The binder covered a mostly helical surface of an anti-sigma factor from Tissierellia, where acidic and basic side chains surround a hydrophobic patch.

Target sequence: MDKIFVKFPSEKKYISTLRLSISSIANTISMDIENIEDLKVSISEVVNLFVDESEFFEISMDVFDDKIEIEVMPDISLLGIQEKEENKFALLILENLVDKVEFRENSVLLVKNKG

Starting design, a 94-residue minibinder: MLSPEEAARELMRRLGERIRRNFGDRSDTLVLAAAEVAYEVVREGKSPRELAEMALAAAKAEGLSPTHQRIFKAVVQEGVDVLEEDIRRRAASQ

Folding the sequences together gives this model.
Amino acid sequence: MDKIFVKFPSEKKYISTLRLSISSIANTISMDIENIEDLKVSISEVVNLFVDESEFFEISMDVFDDKIEIEVMPDISLLGIQEKEENKFALLILENLVDKVEFRENSVLLVKNKG
Amino acid sequence: MLSPEEAARELMRRLGERIRRNFGDRSDTLVLAAAEVAYEVVREGKSPRELAEMALAAAKAEGLSPTHQRIFKAVVQEGVDVLEEDIRRRAASQ
Repeated sequence: MDKIFVKFPSEKKYISTLRLSISSIANTISMDIENIEDLKVSISEVVNLFVDESEFFEISMDVFDDKIEIEVMPDISLLGIQEKEENKFALLILENLVDKVEFRENSVLLVKNKG
Repeated sequence: MLSPEEAARELMRRLGERIRRNFGDRSDTLVLAAAEVAYEVVREGKSPRELAEMALAAAKAEGLSPTHQRIFKAVVQEGVDVLEEDIRRRAASQ
């Protein structure tokens, strides 16, 4: 299991860089192309939940032989974020695209199987 | 109960930014297609499994990639919620 940590300014322009990084890392375990696309969309939806409200966020990726676990850690609290009506669709997207999504006070965990 | 066109407008009002981000120029067409599936699901009392099958079939008919088929299914799920809320709202006004 490899651990990868990155920190980004919380700006929308870096979402594309993050998506490319995730794609490259997922390829190291030969993740299914459809699963890679699901994960890329999922990370975009997560970052868009807080990107306009935070100054930076950190990403921790645990790369296993058969899955990737990604923890997204903005510099703000995410308490109550699941209860906001404007976020309901993002939550539905995540539930449909990844194997697990878990909201914590200061992070979101995504789990995607290699396929 | 709302018509598919009315449900599509409500979906765009609630979720338009995210829908446009995922579907771009096809957003209006796809949201209406999703609302039509949601309408049939609610009208006929379809199960969650039947909802998933109908949504994915409609998404395939629209030529969507597997990832976008799953996003389309999420739109259908929200459409069902919109329609059921309308039904409850009308029943509560008695």

All structures and binding effects described here were computed, and none was measured experimentally. Each step made one replacement in the parent sequence, meaning the best design up to that point. Replacements were carried forward only where stated.

## Step 1: R70K

Lysine replaced R70 in binder helix 4. The arginine's contacts were unknown, because the starting design could not be placed reliably on the target. The R70K variant, modelled in complex with the target, was seemingly a stronger binder and became the parent sequence. K70 formed a salt bridge with target D38 and lay against target L97, despite the nearby positive charge of target K112. Lysine's smaller charged group may have fitted this site better.

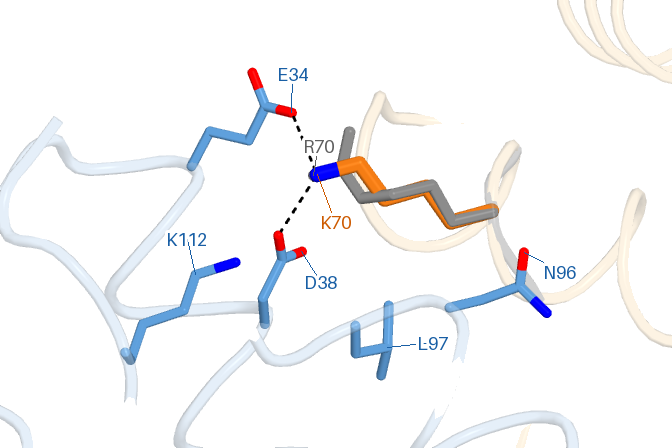
R70K is shown with the old side chain in gray, the new one in orange, and target E34, D38, N96, L97 and K112 in blue. The close-ups each come from a single predicted structure, whose polar contacts are dashed; the text counts only contacts that most of the models share.

## Step 2: K70Y

Tyrosine replaced binder K70, the partner of target D38 and L97. For this variant, predicted affinity fell sharply relative to the parent sequence. The binder no longer had a well-defined placement, plausibly because a bulky, neutral ring could not pair with the aspartate as lysine had.

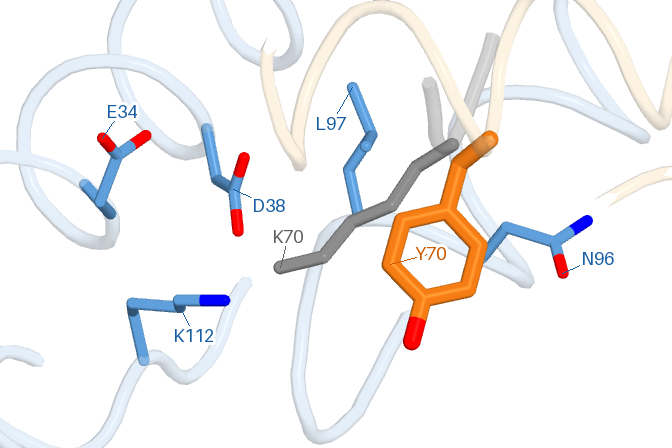
K70Y is shown with target E34, D38, N96, L97 and K112.

## Step 3: D81N

Binder D81, which formed a salt bridge from helix 4 to target K88, became asparagine. Per the model, D81N probably did not alter affinity. The neutral amide made no lasting target contact, suggesting that this ion pair contributed little.

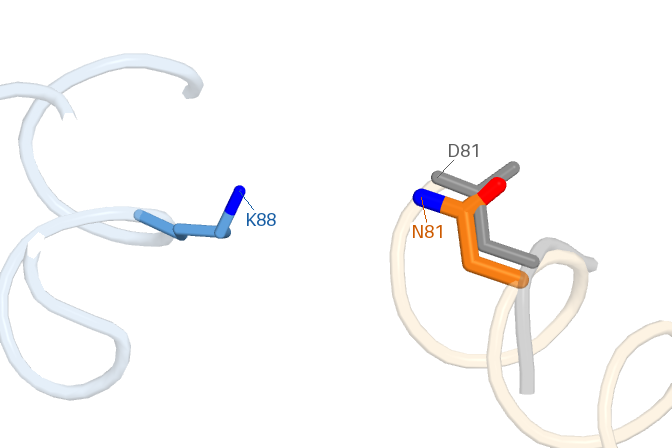
D81N is shown with target K88.

## Step 4: K70L

Leucine replaced binder K70 beside target D38 and L97. Predicted binding after K70L was far worse than that of the parent sequence, and the complex could not be modelled reliably. Hydrophobic character alone seemed insufficient here. Since arginine had also trailed lysine, both charge and shape probably mattered.

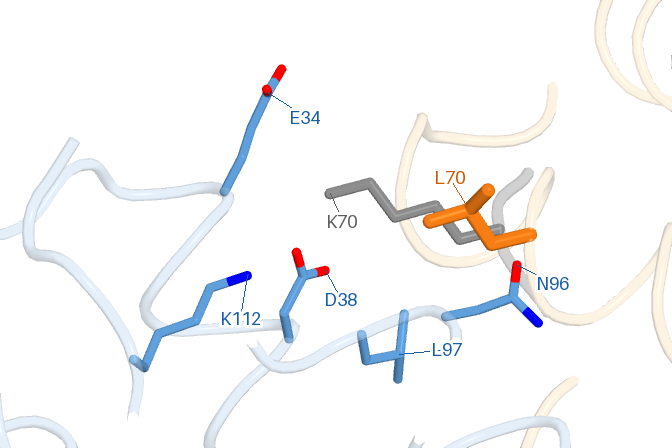
K70L is shown with target E34, D38, N96, L97 and K112.

## Step 5: R14H

In binder helix 1, histidine replaced R14, which had paired with target E85. In the model, R14H probably left the binder holding the target just as tightly. H14 had no persistent partner. Elsewhere, binder E78 met target F89, and binder Q77 lost its hydrogen bond to target N96. The arginine's salt bridge appeared dispensable.

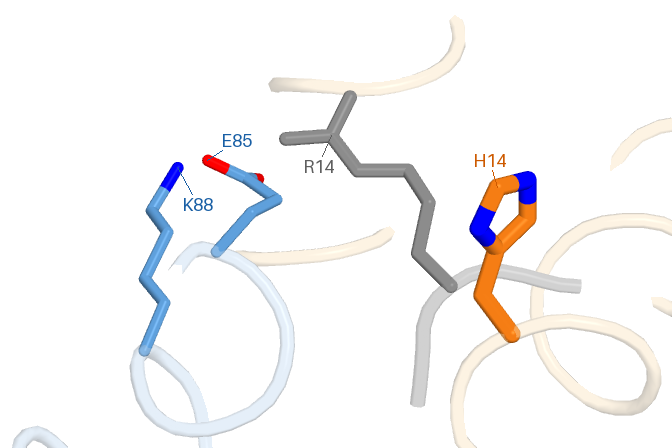
R14H is shown with target E85 and K88.

## Step 6: R18W

Tryptophan replaced R18 in binder helix 1. On the target, the arginine had hydrogen-bonded to N87 and the backbone of E86 while resting against F89 and A90. The modelled variant was seemingly a weaker binder.

W18 touched target I93 instead. Binder T67 and I71 gained contact with target L97, and binder A74 with target N96, but the polar links from binder N22, Q77 and D81 to target E45, N96 and K88, respectively, disappeared. The large ring may have shifted the interface, with the added packing failing to offset the lost polar bonds.

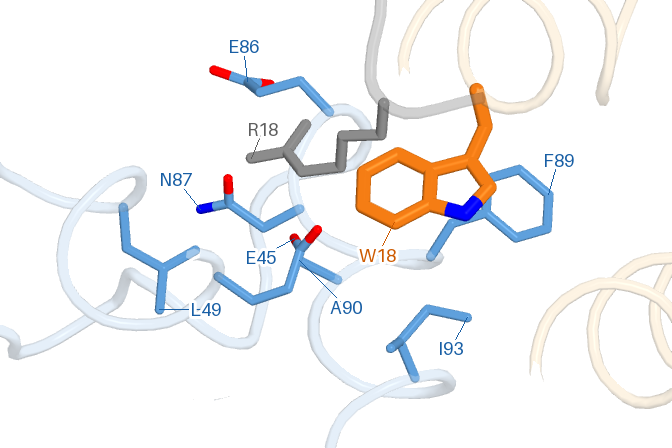
R18W is shown with target E45, L49, E86, N87, F89, A90 and I93.

## Step 7: E78W

Binder E78 in helix 4, which lay against target K88 in a salt bridge and near the like-charged target E85, became tryptophan. Predicted affinity stayed level with that of the parent sequence. W78 contacted target K88 and F89, while binder D81 lost its bridge to target K88. Added packing and reduced repulsion may have balanced the lost ion pairs.

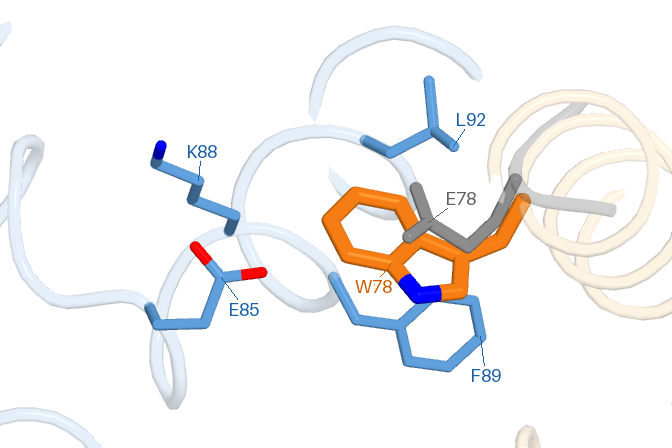
E78W is shown with target E85, K88, F89 and L92.

## Step 8: L15H

Histidine replaced L15, a residue of binder helix 1 that touched target F89. Per the model, L15H probably boosted affinity by a large margin, and it was carried forward. H15 still touched target F89. Binder R18 moved its hydrogen bond from the backbone of target E86 to that of target E45, and binder I71 reached target L97. The polar ring may have suited a phenylalanine bordered by glutamates, although the residue's own contacts did not explain the gain.

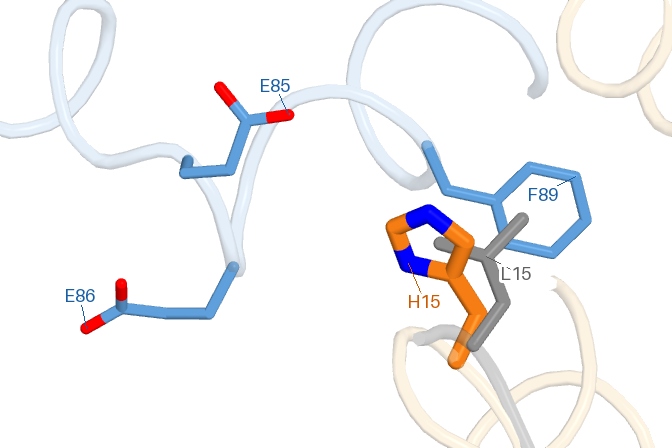
L15H is shown with target E85, E86 and F89.

## Step 9: R18H

Binder R18 became histidine. In this parent sequence, the arginine held target E45 through a salt bridge and a backbone hydrogen bond, and lay against target F89 and A90. Computed binding after R18H was worse. H18 kept the nonpolar contacts but lost the glutamate. Together with R18W, this suggested that the position needed arginine's ability to reach polar partners while covering hydrophobic surface.

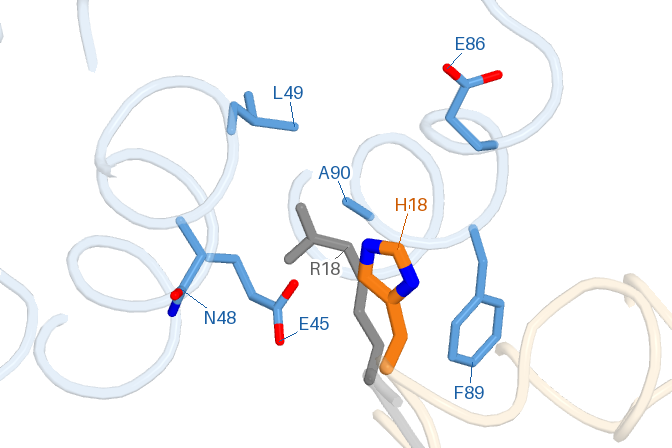
R18H is shown with target E45, N48, L49, E86, F89 and A90.

## Step 10: Q77N

Asparagine replaced Q77 of binder helix 4, which had hydrogen-bonded to target N96. Q77N probably left the modelled binder attached less tightly. N77 made no stable target contact. With one methylene fewer, the same amide group apparently fell short of its partner.

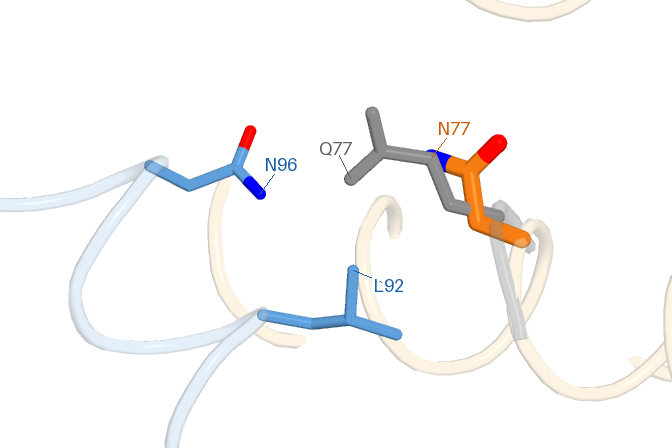
Q77N is shown with target L92 and N96.

## Step 11: R21F

R21 in binder helix 1, which formed a salt bridge with target E45 and touched target N48, became phenylalanine. Modelled with the target, the variant seemed a weaker binder. F21 rested against target S44 instead, and an aromatic ring beside a small polar residue was probably a poor exchange for the ion pair.

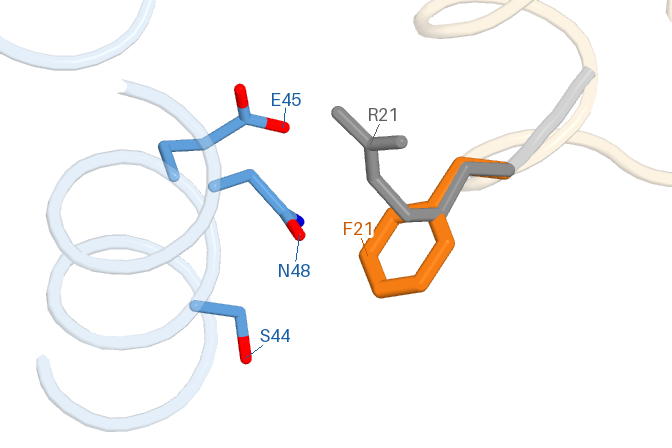
R21F is shown with target S44, E45 and N48.

## Step 12: E78K

Lysine reversed the charge of binder E78, which by now touched target F89 and remained near target E85. For the E78K variant, expected affinity stayed level. K78 paired with target E85 and contacted target F89 and L92. Binder R18 gained contact with target I93 but lost its hydrogen bond to the backbone of target E45. As glutamate, tryptophan and lysine all fared alike, position 78 appeared tolerant.

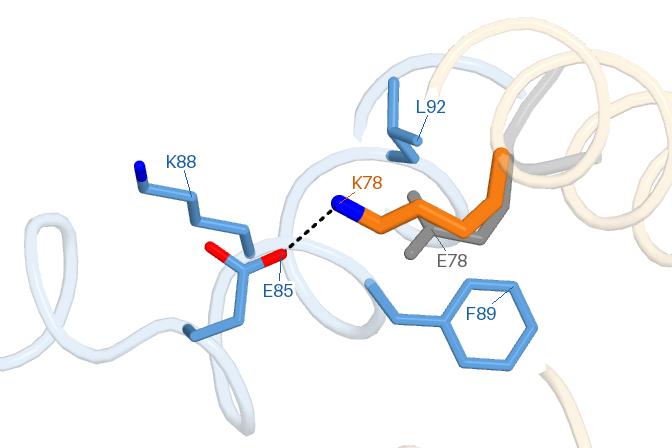
E78K is shown with target E85, K88, F89 and L92.

## Step 13: A74V

Valine replaced A74, where binder helix 4 met target L92 and I93. According to the model, A74V probably did not change affinity. V74 contacted target F89, L92 and N96, and binder T67 took over from binder I71 against target L97. Binder R14 lost its bridge to target E85, and binder R18 its bond to the backbone of target E45. The extra bulk seemed to redistribute contacts without net benefit.

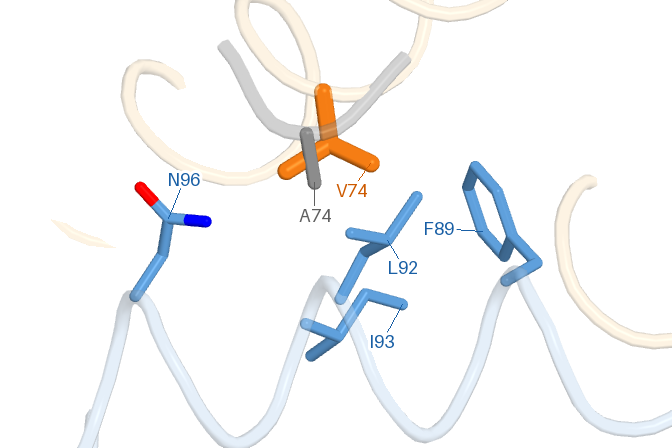
A74V is shown with target F89, L92, I93 and N96.

## Step 14: I19V

I19 in binder helix 1, a neighbour of target F89, was shortened to valine. Predicted binding was on par with that of the parent sequence. V19 still reached the ring, so the missing carbon was probably not needed.

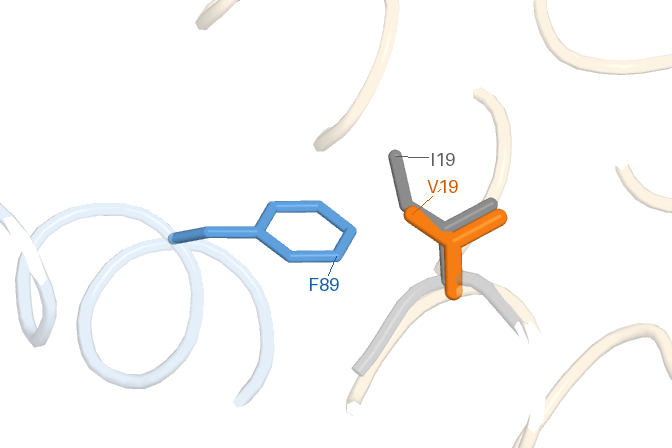
I19V is shown with target F89.

## Step 15: H15M

Methionine replaced binder H15 against target F89. In the prediction, H15M probably left the binder holding the target far less tightly. M15 kept that contact and binder K73 met target N96, but binder E17 lost its salt bridge to target K12. Leucine and methionine both touched the phenylalanine yet fell well behind histidine, so ring shape or polarity may have mattered in a way the contacts did not reveal.

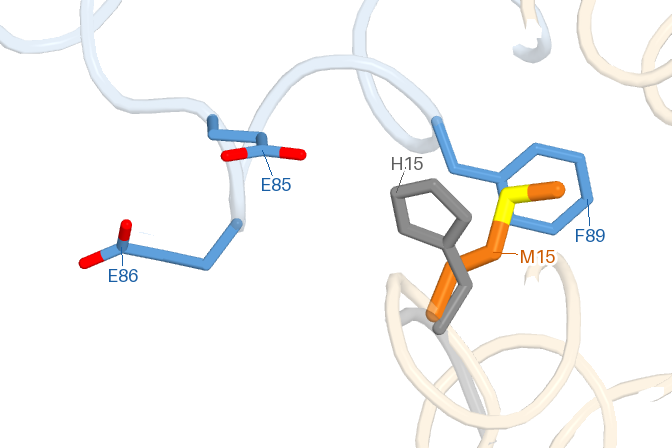
H15M is shown with target E85, E86 and F89.

## Step 16: V75L

V75 in binder helix 4, also in contact with target F89, became leucine. Predicted affinity rose markedly, and the variant became the parent sequence. L75 retained the same partner. Around target E85, binder R13 gained a salt bridge, binder R14 added packing, and the like-charged binder E10 came close. Binder R18 lost its bond to the backbone of target E45. The longer side chain may have fitted the phenylalanine more snugly and adjusted the seating of binder helix 1.

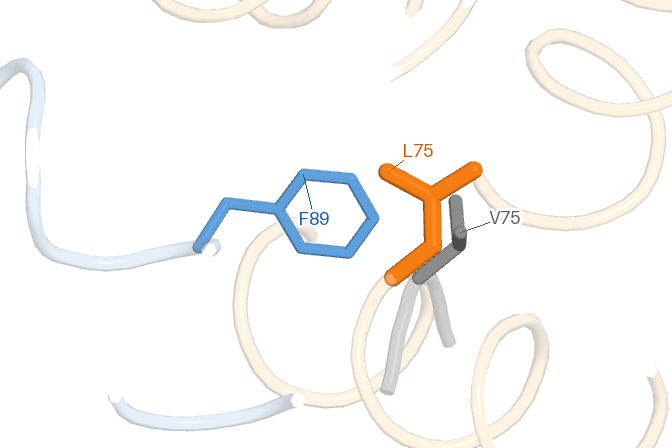
V75L is shown with target F89.

## Step 17: I71L

Leucine replaced I71 of binder helix 4, which had lain against target I93 and L97. The I71L variant, modelled in the complex, was seemingly no different as a binder. L71 touched target V41 and I93, and binder R18 regained its bond to the backbone of target E45. Either isomer appeared able to cover this hydrophobic stretch.

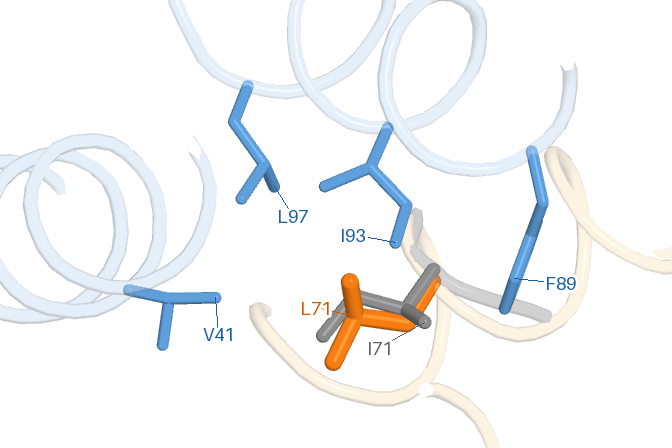
I71L is shown with target V41, F89, I93 and L97.

## Step 18: P4A

P4, near the start of binder helix 1 and without a regular target partner, became alanine. Computed affinity stayed level with that of the parent sequence. A4 did not engage the target either, so the position was probably too distant to matter.

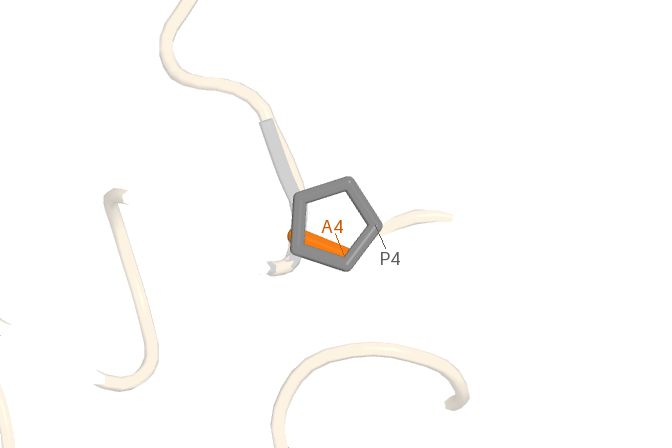
P4A is shown with no target residue close enough to be drawn.

## Step 19: P66R

Arginine replaced P66, which touched target E34 from binder helix 4. Per the model, P66R probably did not alter affinity. R66 kept the contact and formed a salt bridge with target E34, while binder K70 lost its own bridge to that residue. One ion pair seemed simply to displace another.

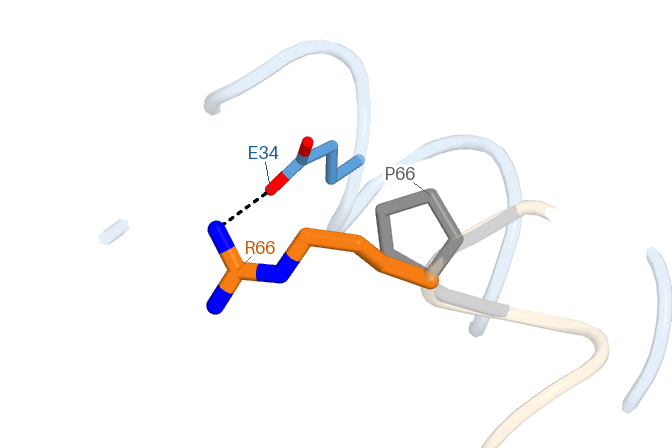
P66R is shown with target E34.

## Final design and target preferences

The best design carried R70K, L15H and V75L. It had a confidently modelled interface and was predicted to bind far better than the starting design.

Final sequence: MLSPEEAARELMRRHGERIRRNFGDRSDTLVLAAAEVAYEVVREGKSPRELAEMALAAAKAEGLSPTHQKIFKALVQEGVDVLEEDIRRRAASQ

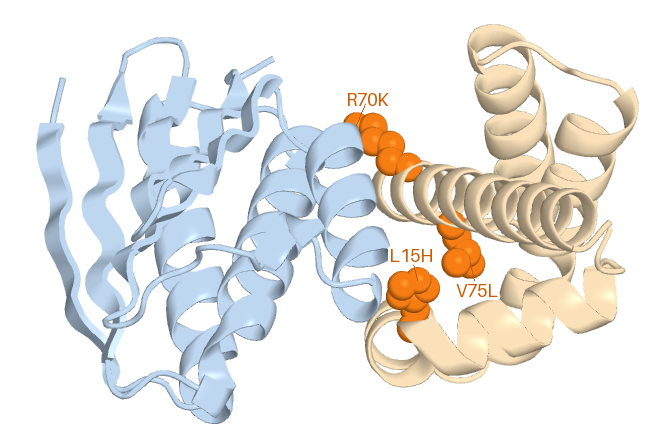
The final complex is shown with the target in pale blue, the binder in pale orange, and the side chains that differ from the start as orange spheres.

The predictions favored a binder whose helices 1 and 4 surrounded target F89. Histidine at binder position 15 and leucine at 75 gave the largest gains there. Smaller or similar hydrophobic residues completed the cover of target F89, L92, I93 and L97: isoleucine or valine at binder position 19, isoleucine or leucine at 71, and alanine or valine at 74.

Around this patch, the predictions favored long polar side chains. These were lysine at binder position 70 facing target E34 and D38, arginines at 18 and 21 facing target E45, and glutamine at 77 reaching target N96. Not every salt bridge counted, since binder positions 14, 66, 78 and 81 tolerated the charge changes tried.

The choices to avoid, on these predictions, were above all tyrosine or leucine at binder position 70, leucine or methionine at 15, and valine at 75. Arginine at 70, the ring side chains tried at 18 and 21, and the shorter amide at 77 were also disfavored.